# Tuning a nanobody against a bacterial plasmid stabilization protein

The starting design is a 126-residue nanobody that sits against a helical surface of its target, a bacterial plasmid stabilization protein.

Target sequence: MKIVWTDEALADIEWIVEQVAEYASPESAYRYLEEFEKIVELASHFPKMGKLGQVKGTRELYPIKGKYRIVYHQPSENILEVITVVMARKLYP

Starting nanobody: EVQLVESGGGVVQPGGSLRLSCAASGFDIRLFRMYWYRQAAGIERELIASISIFGIPTYVDSVKGRFTISRDNSENTMYLQMNSLRAEDTGLYYCARPDPDDPGRYDPENVPMGYWGQGTLVTVSS

Predicted structure:
């Protein structure tokens, strides 16, 4: 299944990764990036693995020991689209 | 210490090609969206291309279809392949990285650059 990131989701991931690189360590930033990529890749094979989201038609993944929430949906049978990535305790929508 | 070093500039005829390099040190280019800017004489620097942390390129209309941004994470180096060069492409070419500490960092339409290379000169003349 093809993974598509919205512009918002790309900006979210880039912001998180660069914050972690700057304020924690490059090693932590690599681990975060790899965990985000890995969980989304897994969801591309098992699109129903995410928790049902508050927005109809969306699902949620909780990488980094639950620190973050990845919101995604499946706009077609062959596409998984990541909509946004936020801190898990932040309200969404 | 964050450093960016551009290379590969030179003199080329219209219609020619050049490949620019941006060697990064003091950070990993995989962890940041990276940017190419250019500056013609008497004009402010203009954004021309960026590449996301997933390798997805974005271009301004004036270079779309002629320029290709890429990177090699193992070499910690970003590239700009410039084809079908025109006189209007003449200028200093800079690579840049965002500053995550800048207050304007939260404006996705105008991301402030905190780090710049010295620039590499591209001259397109007949």
């Amino acid at each position: 299944m093809k993974i598509v990131w919205t512009d918002e989701a790309l900006a979210d991931i880039e912001w998180i990764v660069e914050q972690v690189a700057e304020y924690a360590s490059p090693e932590s930033a690599y681990r975060y990036l790899e965990e985000f990529e890995k969980i989304v890749e897994l969801a591309s094979h098992f699109p129903k693995m995410g928790k049902l989201g508050q927005v109809k038609g969306t699902r949620e993944l909780y990488p980094i020991k639950g620190k973050y929430r990845i919101v995604y949906h499946q706009p077609s049978e062959n596409i998984l689209e990541v909509i946004t990535v936020v801190m898990a305790r932040k309200l969404y929508p | 210490e964050v450093q960016l070093v551009e290379s590969g500039g030179g003199v080329v005829q219209p219609g020619g090609s050049l490949r620019l390099s941006c060697a990064a040190s003091g950070f990993d280019i995989r962890l940041f969206r990276m940017y190419w800017y250019r500056q013609a004489a008497g004009i402010e620097r203009e954004l021309i291309a960026s590449i996301s942390i997933f390798g997805i390129p974005t271009y301004v209309d004036s270079v779309k279809g002629r320029f290709t941004i890429s990177r090699d994470n193992s070499e910690n180096t970003m590239y700009l392949q410039m084809n079908s060069l025109r006189a209007e492409d003449t200028g200093l070419y800079y690579c840049a990285r965002p500053d995550p500490d800048d207050p304007g960092r939260y404006d996705p339409e105008n991301v402030p650059m905190g780090y710049w290379g010295q620039g590499t000169l591209v001259t397109v003349s007949s």

Numbering is sequential along each chain, with no antibody scheme. In CDR1, Asp28, Arg30 and Leu31 gather around target Tyr30, while Phe32 and Arg33 meet target glutamates. CDR2 lays Ile53 and Phe54 on a largely hydrophobic patch, and CDR3 reaches target Trp15, Glu18, Gln19 and Tyr23. Every structure and outcome here comes from computation, not measurement.

## Trial 1

Q: With the starting design as the current lead, what does mutating binder Phe54 to Lys do?

A: It brings a large predicted loss. The phenyl ring lies against target Trp5, Leu10, Ile13, Leu33 and Glu37, whereas the lysine variant cannot be placed reliably. A charge probably suits this greasy patch poorly.

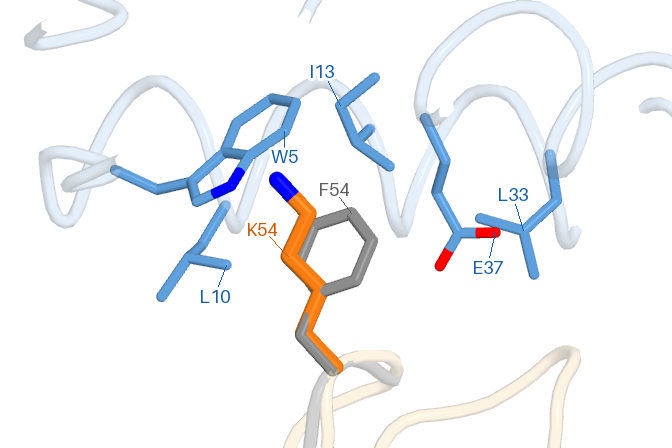
Phe54 to Lys on the earlier pose, with the old side chain gray, the new one orange, and target Trp5, Leu10, Ile13, Leu33 and Glu37 blue. The close-ups each come from a single predicted structure, whose polar contacts are dashed; some don't hold up in repeat predictions, and the text doesn't count them.

## Trial 2

Q: How does binder Arg105 to Phe, in CDR3, fare?

A: It ranks far worse. Arginine rests on target Trp15 and forms a salt bridge with Glu18. Phenylalanine cannot pair with an acid, which may be why no dependable pose emerges.

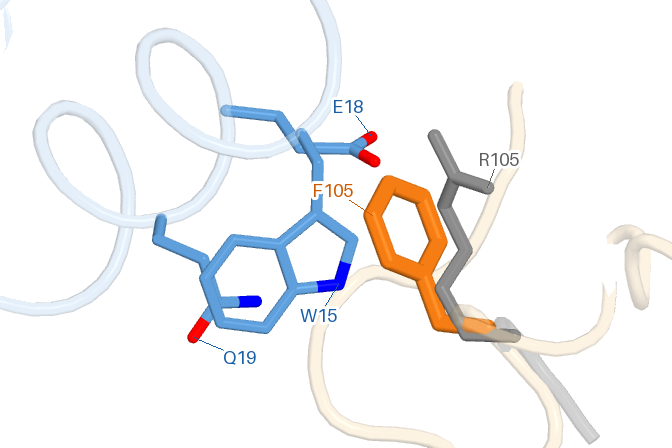
Arg105 to Phe on the earlier pose, with target Trp15, Glu18 and Gln19.

## Trial 3

Q: What about binder Phe54 to Arg?

A: This variant is far inferior by the score. The ring's hydrophobic packing gives way to an uncertain placement, again suggesting that the patch disfavors charge.

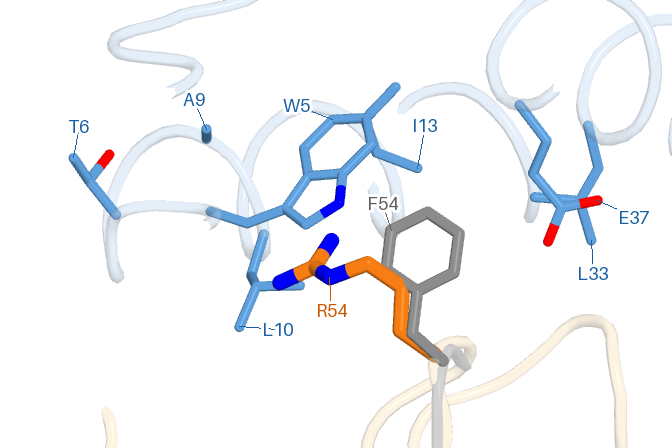
Phe54 to Arg on the earlier pose, near target Trp5, Leu10, Ile13 and Leu33.

## Trial 4

Q: What follows from changing binder Ile53 to Lys?

A: The modelled interface deteriorates sharply. Isoleucine touches target Ile13, Glu14 and Val17, with a backbone hydrogen bond to Glu14. Lysine yields no convincing pose despite the nearby acid, so compact nonpolar packing seems preferred.

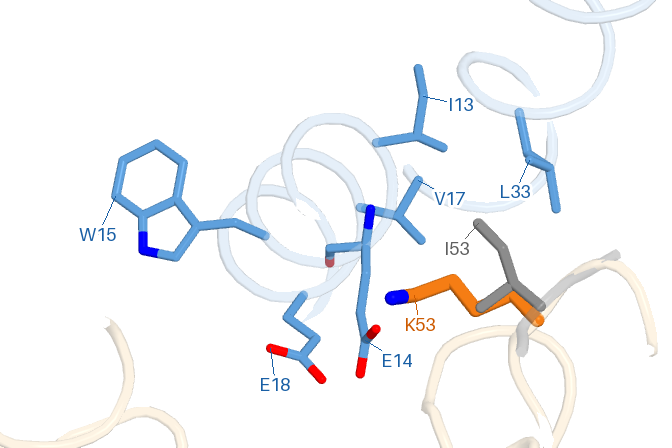
Ile53 to Lys beside target Ile13, Glu14 and Val17.

## Trial 5

Q: How does binder Phe54 to Met compare?

A: It is predicted to bind more weakly. Methionine keeps target Trp5, Leu10 and Glu37 but loses Ile13 and Leu33. A flexible hydrophobic chain apparently covers the patch less fully than a ring.

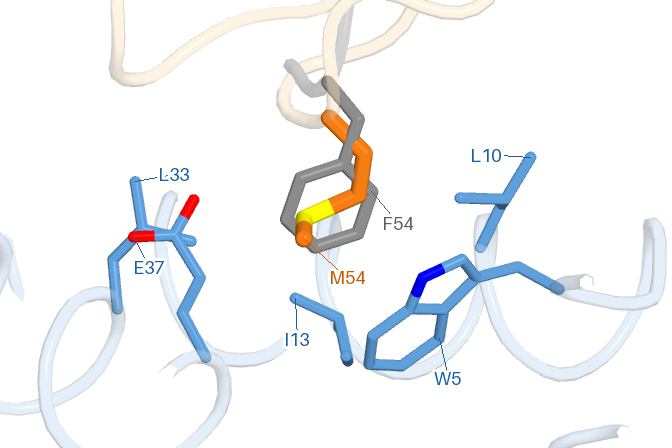
Phe54 to Met among target Trp5, Leu10, Ile13, Leu33 and Glu37.

## Trial 6

Q: In CDR1, what does binder Arg33 to Asn do?

A: The predicted loss is large. Arginine packs against target Glu14 and pairs with its charge, while asparagine leaves the pose unresolved. It may be too short to engage that acid.

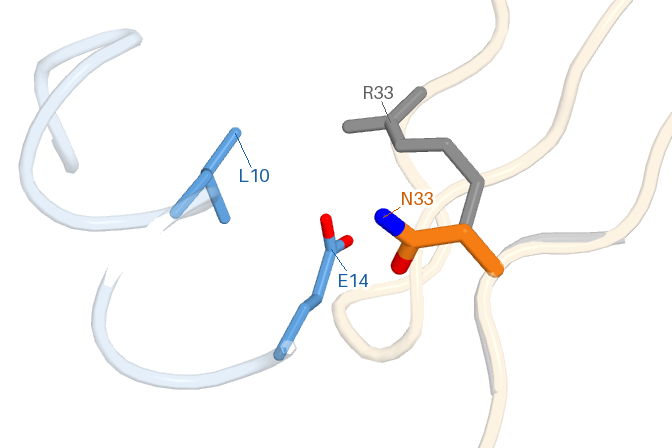
Arg33 to Asn on the earlier pose, with target Leu10 and Glu14.

## Trial 7

Q: Where does binder Ile53 to Tyr rank?

A: It ranks far worse. No trustworthy arrangement replaces isoleucine's fit against target Ile13, Glu14 and Val17, perhaps because the bulky ring is awkward here.

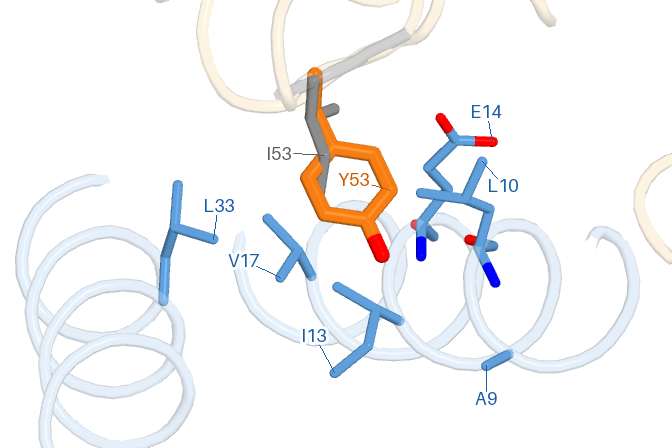
Ile53 to Tyr on the earlier pose, near target Ile13, Glu14, Val17 and Leu33.

## Trial 8

Q: And binder Ile53 to His?

A: It is far inferior by the score. Its placement is uncertain, and a polar ring plausibly matches target Ile13 and Val17 less well than a branched hydrocarbon.

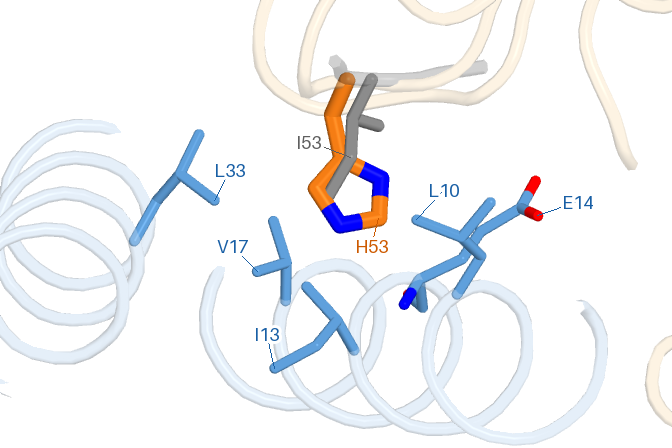
Ile53 to His beside target Ile13, Glu14 and Val17.

## Trial 9

Q: In CDR3, what comes of binder Tyr106 to Arg?

A: The modelled interface improves, making this the current lead. Arginine keeps tyrosine's contact with target Trp15 and adds a salt bridge to Asp12. That pairing appears to outweigh the like charge of nearby target Lys90.

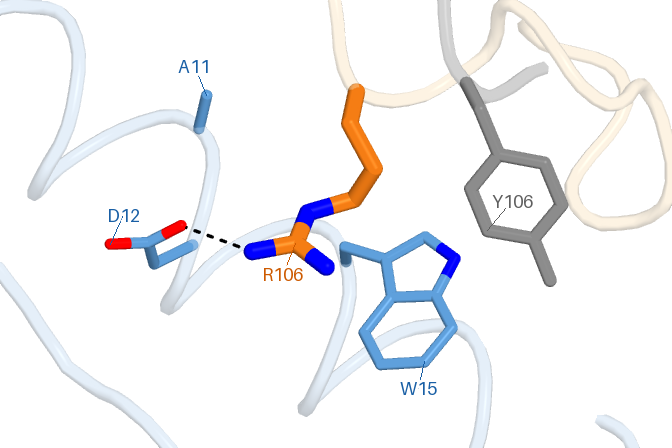
Tyr106 to Arg with target Ala11, Asp12 and Trp15.

## Trial 10

Q: What happens with binder Asp28 to Tyr, Arg33 to Asp and Ser52 to Thr together?

A: A large predicted loss follows. In the current lead, Asp28 hydrogen-bonds to target Tyr30, Arg33 pairs with target Glu14, and Ser52 grazes that glutamate. The variant has no reliable pose. Repulsion between Asp33 and target Glu14 is plausible, but no mutation is isolated.

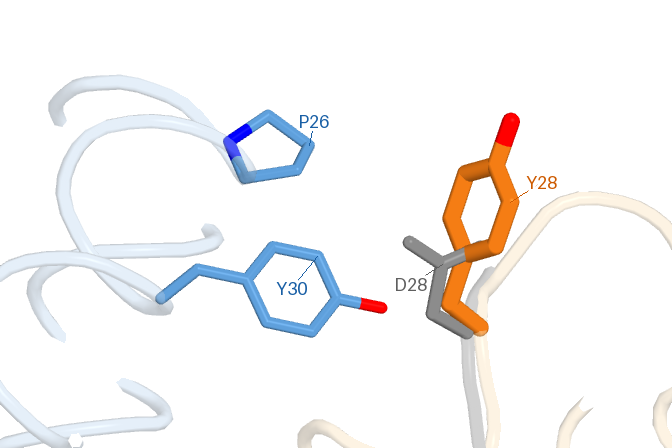
Asp28 to Tyr on the earlier pose, with target Pro26 and Tyr30.

## Trial 11

Q: How does binder Ser52 to Gly, in CDR2, fare?

A: It is predicted to bind more tightly and joins Arg106 in the current lead. Either residue only brushes target Glu14. Elsewhere, binder Leu31 and Phe32 gain contact with target Ala21, and binder Arg33 gains a backbone hydrogen bond to target Glu18. Glycine may let the loops settle closer.

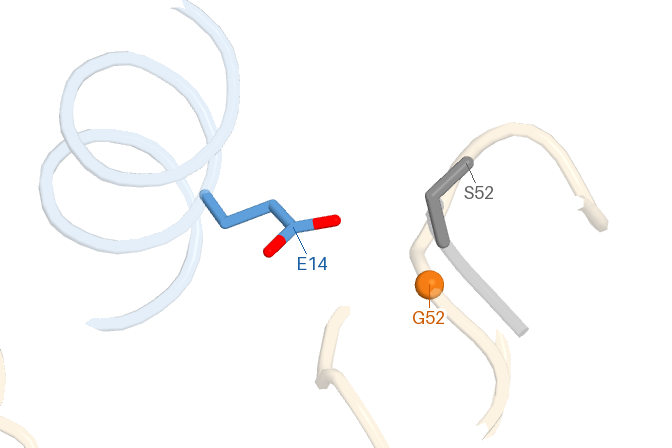
Ser52 to Gly beside target Glu14.

## Trial 12

Q: What does binder Arg105 to Thr do?

A: The modelled interface deteriorates greatly. Arginine now bridges target Glu14 and Glu18 while lying on Trp15; threonine merely skims the tryptophan. Binder Pro100 also loses its packing against target Glu18. Reach and charge probably both matter.

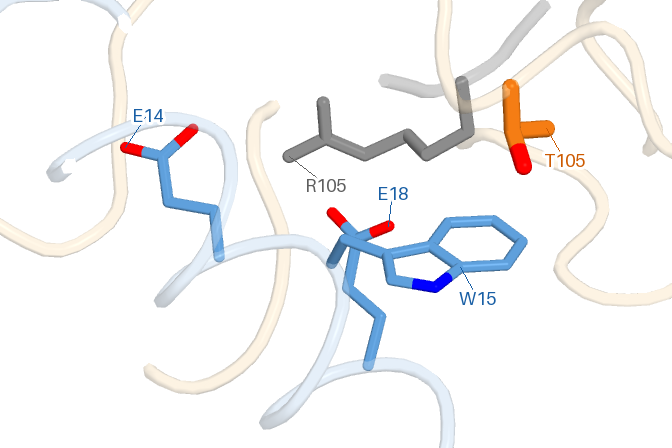
Arg105 to Thr with target Glu14, Trp15 and Glu18.

## Trial 13

Q: With Gly52 and Arg106 present, how does binder Ile53 to His compare?

A: Again it ranks far worse. Isoleucine holds target Glu14 and Val17, while histidine gives no credible pose. The neighboring glycine does not appear to make the ring acceptable.

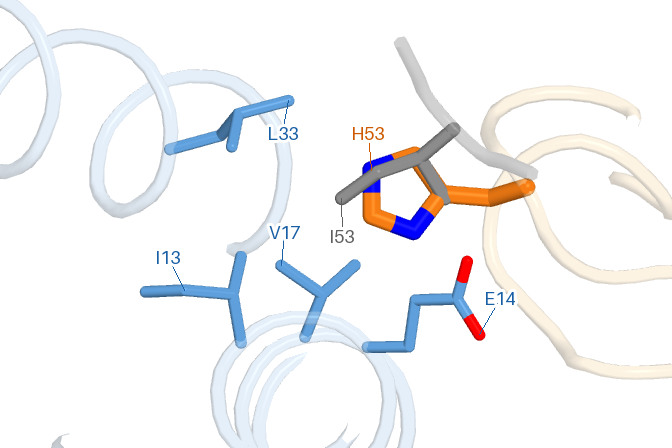
Ile53 to His near target Ile13, Glu14, Val17 and Leu33.

## Trial 14

Q: What about combining binder Phe32 to Val, Asp101 to Leu and Arg105 to Tyr?

A: The combination is far inferior by the score. Val32 loses the ring's packing against target Glu18 and Ala21, Leu101 only grazes target Glu22 and the Tyr23 that aspartate leaned on, and Tyr105 keeps none of arginine's contacts. Each could contribute.

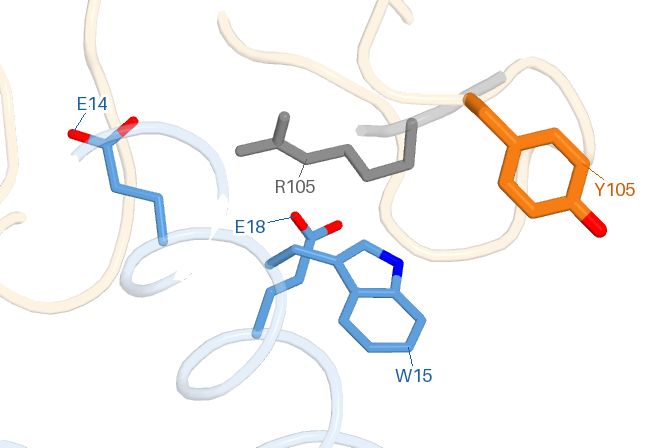
Arg105 to Tyr with target Glu14, Trp15 and Glu18.

## Trial 15

Q: How do binder Arg33 to His, Asp99 to Asn and Gly114 to Ala fare together?

A: They give a predicted gain, and all three enter the current lead. His33 trades the salt bridge to target Glu14 for a hydrogen bond, keeping the packing and the backbone bond to Glu18. In CDR3, Asn99 hydrogen-bonds to target Tyr23 where aspartate had no stable partner, while position 114 still has none. Binder Arg106 also no longer sits near target Lys90. The credit cannot be divided among the three.

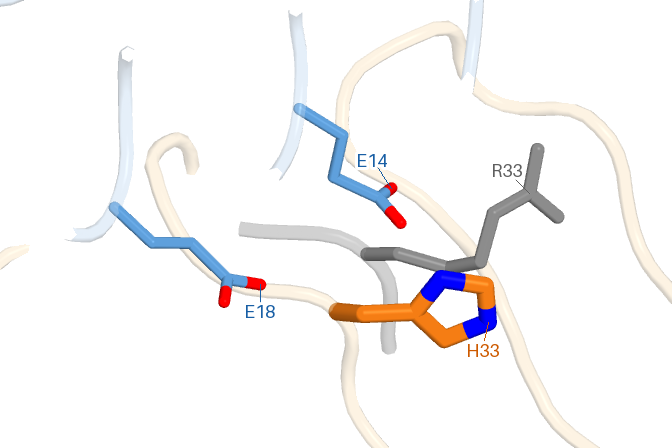
Arg33 to His with target Glu14 and Glu18.

## Trial 16

Q: In CDR3, what follows from binder Pro100 to Asn?

A: The variant is predicted to bind far more weakly. Asparagine adds a hydrogen bond to target Glu18 but loses proline's packing against Gln19 and Glu22 and its backbone bond to Trp15. Salt bridges from binder Arg105 to target Glu14 and binder Arg106 to target Asp12 also vanish, suggesting that proline's rigidity organizes the loop.

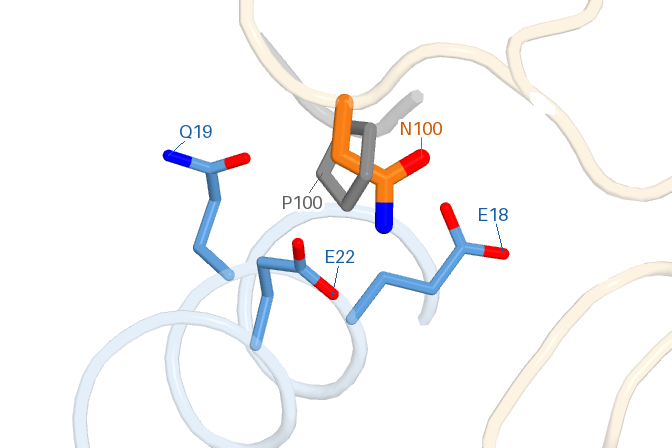
Pro100 to Asn with target Glu18, Gln19 and Glu22.

## Trial 17

Q: Where does the combination of binder Ile53 to Tyr, Asn99 to Asp and Arg105 to Lys rank?

A: It ranks worse. Tyr53 keeps the backbone bond to target Glu14 but shifts its packing from Glu14 and Val17 to Leu33. Asp99 loses target Tyr23, and Lys105 holds no lasting contact despite its charge. The contacts do not explain why this loss is milder than with Tyr53 alone in the earlier design.

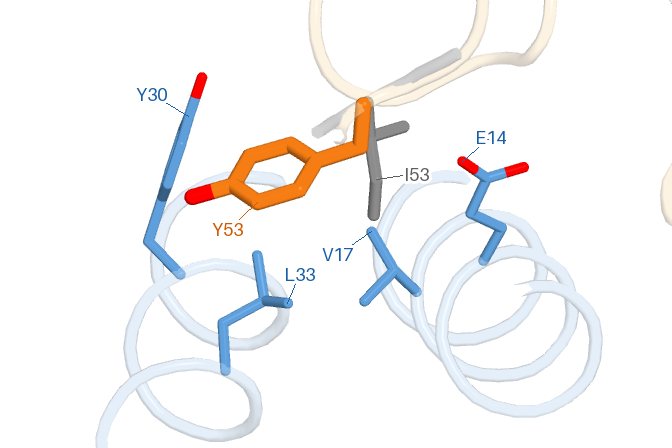
Ile53 to Tyr with target Glu14, Val17, Tyr30 and Leu33.

## Trial 18

Q: In CDR1, what does binder Arg30 to Lys do?

A: The result is a predicted loss. Lysine still lies against target Tyr30 but lacks arginine's hydrogen bond to it, and binder Asp101 loses its bond to target Gln19. Arginine's broader head may offer better bonding geometry.

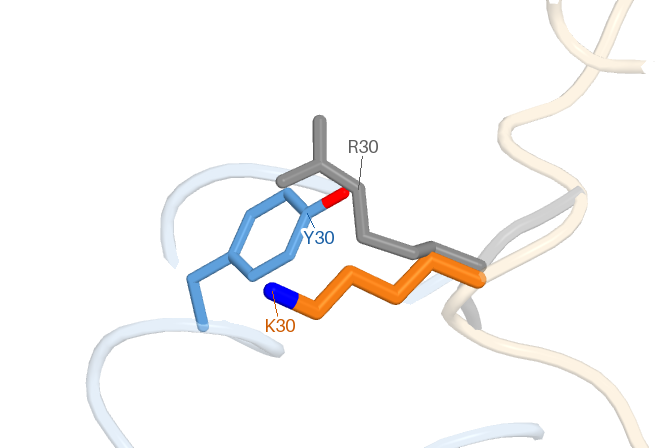
Arg30 to Lys beside target Tyr30.

## Trial 19

Q: How does binder Arg105 to Gln compare?

A: It is inferior by the score. Glutamine gives up target Glu14, Trp15 and Glu18 and scarcely reaches Glu8. Binder Arg106 leaves target Asp12 and Trp15 to pair with Glu18, which may partly compensate.

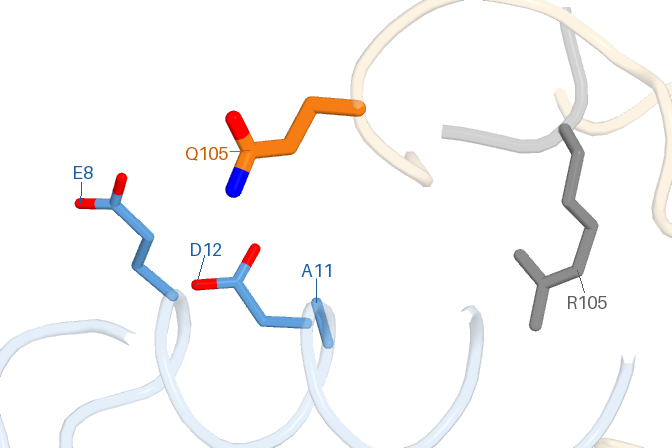
Arg105 to Gln, with the old binder laid onto the new pose, near target Glu8, Ala11 and Asp12.

## What this target wants from a binder

The best design comes from trial 15 and carries Arg33 to His, Ser52 to Gly, Asp99 to Asn, Tyr106 to Arg and Gly114 to Ala. It ranks far better than the start, and its interface is predicted with confidence.

Final nanobody: EVQLVESGGGVVQPGGSLRLSCAASGFDIRLFHMYWYRQAAGIERELIASIGIFGIPTYVDSVKGRFTISRDNSENTMYLQMNSLRAEDTGLYYCARPNPDDPGRRDPENVPMAYWGQGTLVTVSS

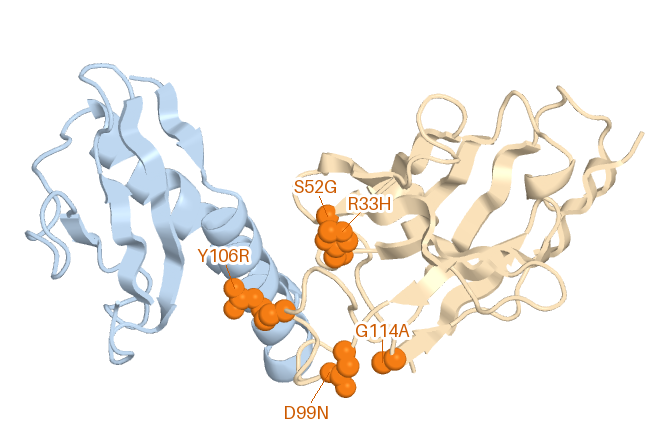
The final complex, with the target pale blue, the binder pale orange and side chains that differ from the start as orange spheres.

The predictions favor arginines at binder positions 105 and 106, where they rest on target Trp15 and pair with the acidic Asp12, Glu14 and Glu18. The target's hydrophobic Leu10, Ile13, Val17 and Leu33 are best matched by the binder's branched Ile53 and aromatic Phe54, with glycine at 52.

Around this core, the models favor a rigid binder Pro100, a nonpolar Leu31 and Phe32 over target Ala21, and hydrogen bonds from binder Asp28 and Arg30 to target Tyr30. Binder position 33 appears to need a side chain that reaches target Glu14, as arginine and histidine do, while polar Asn99 and Asp101 engage target Tyr23.

The predictions argue against positive charges at binder positions 53 and 54, rings at 53, asparagine at 33 or 100, and lysine at 30. They also favor leaving Arg105 alone, since every variant that replaces it ranks worse.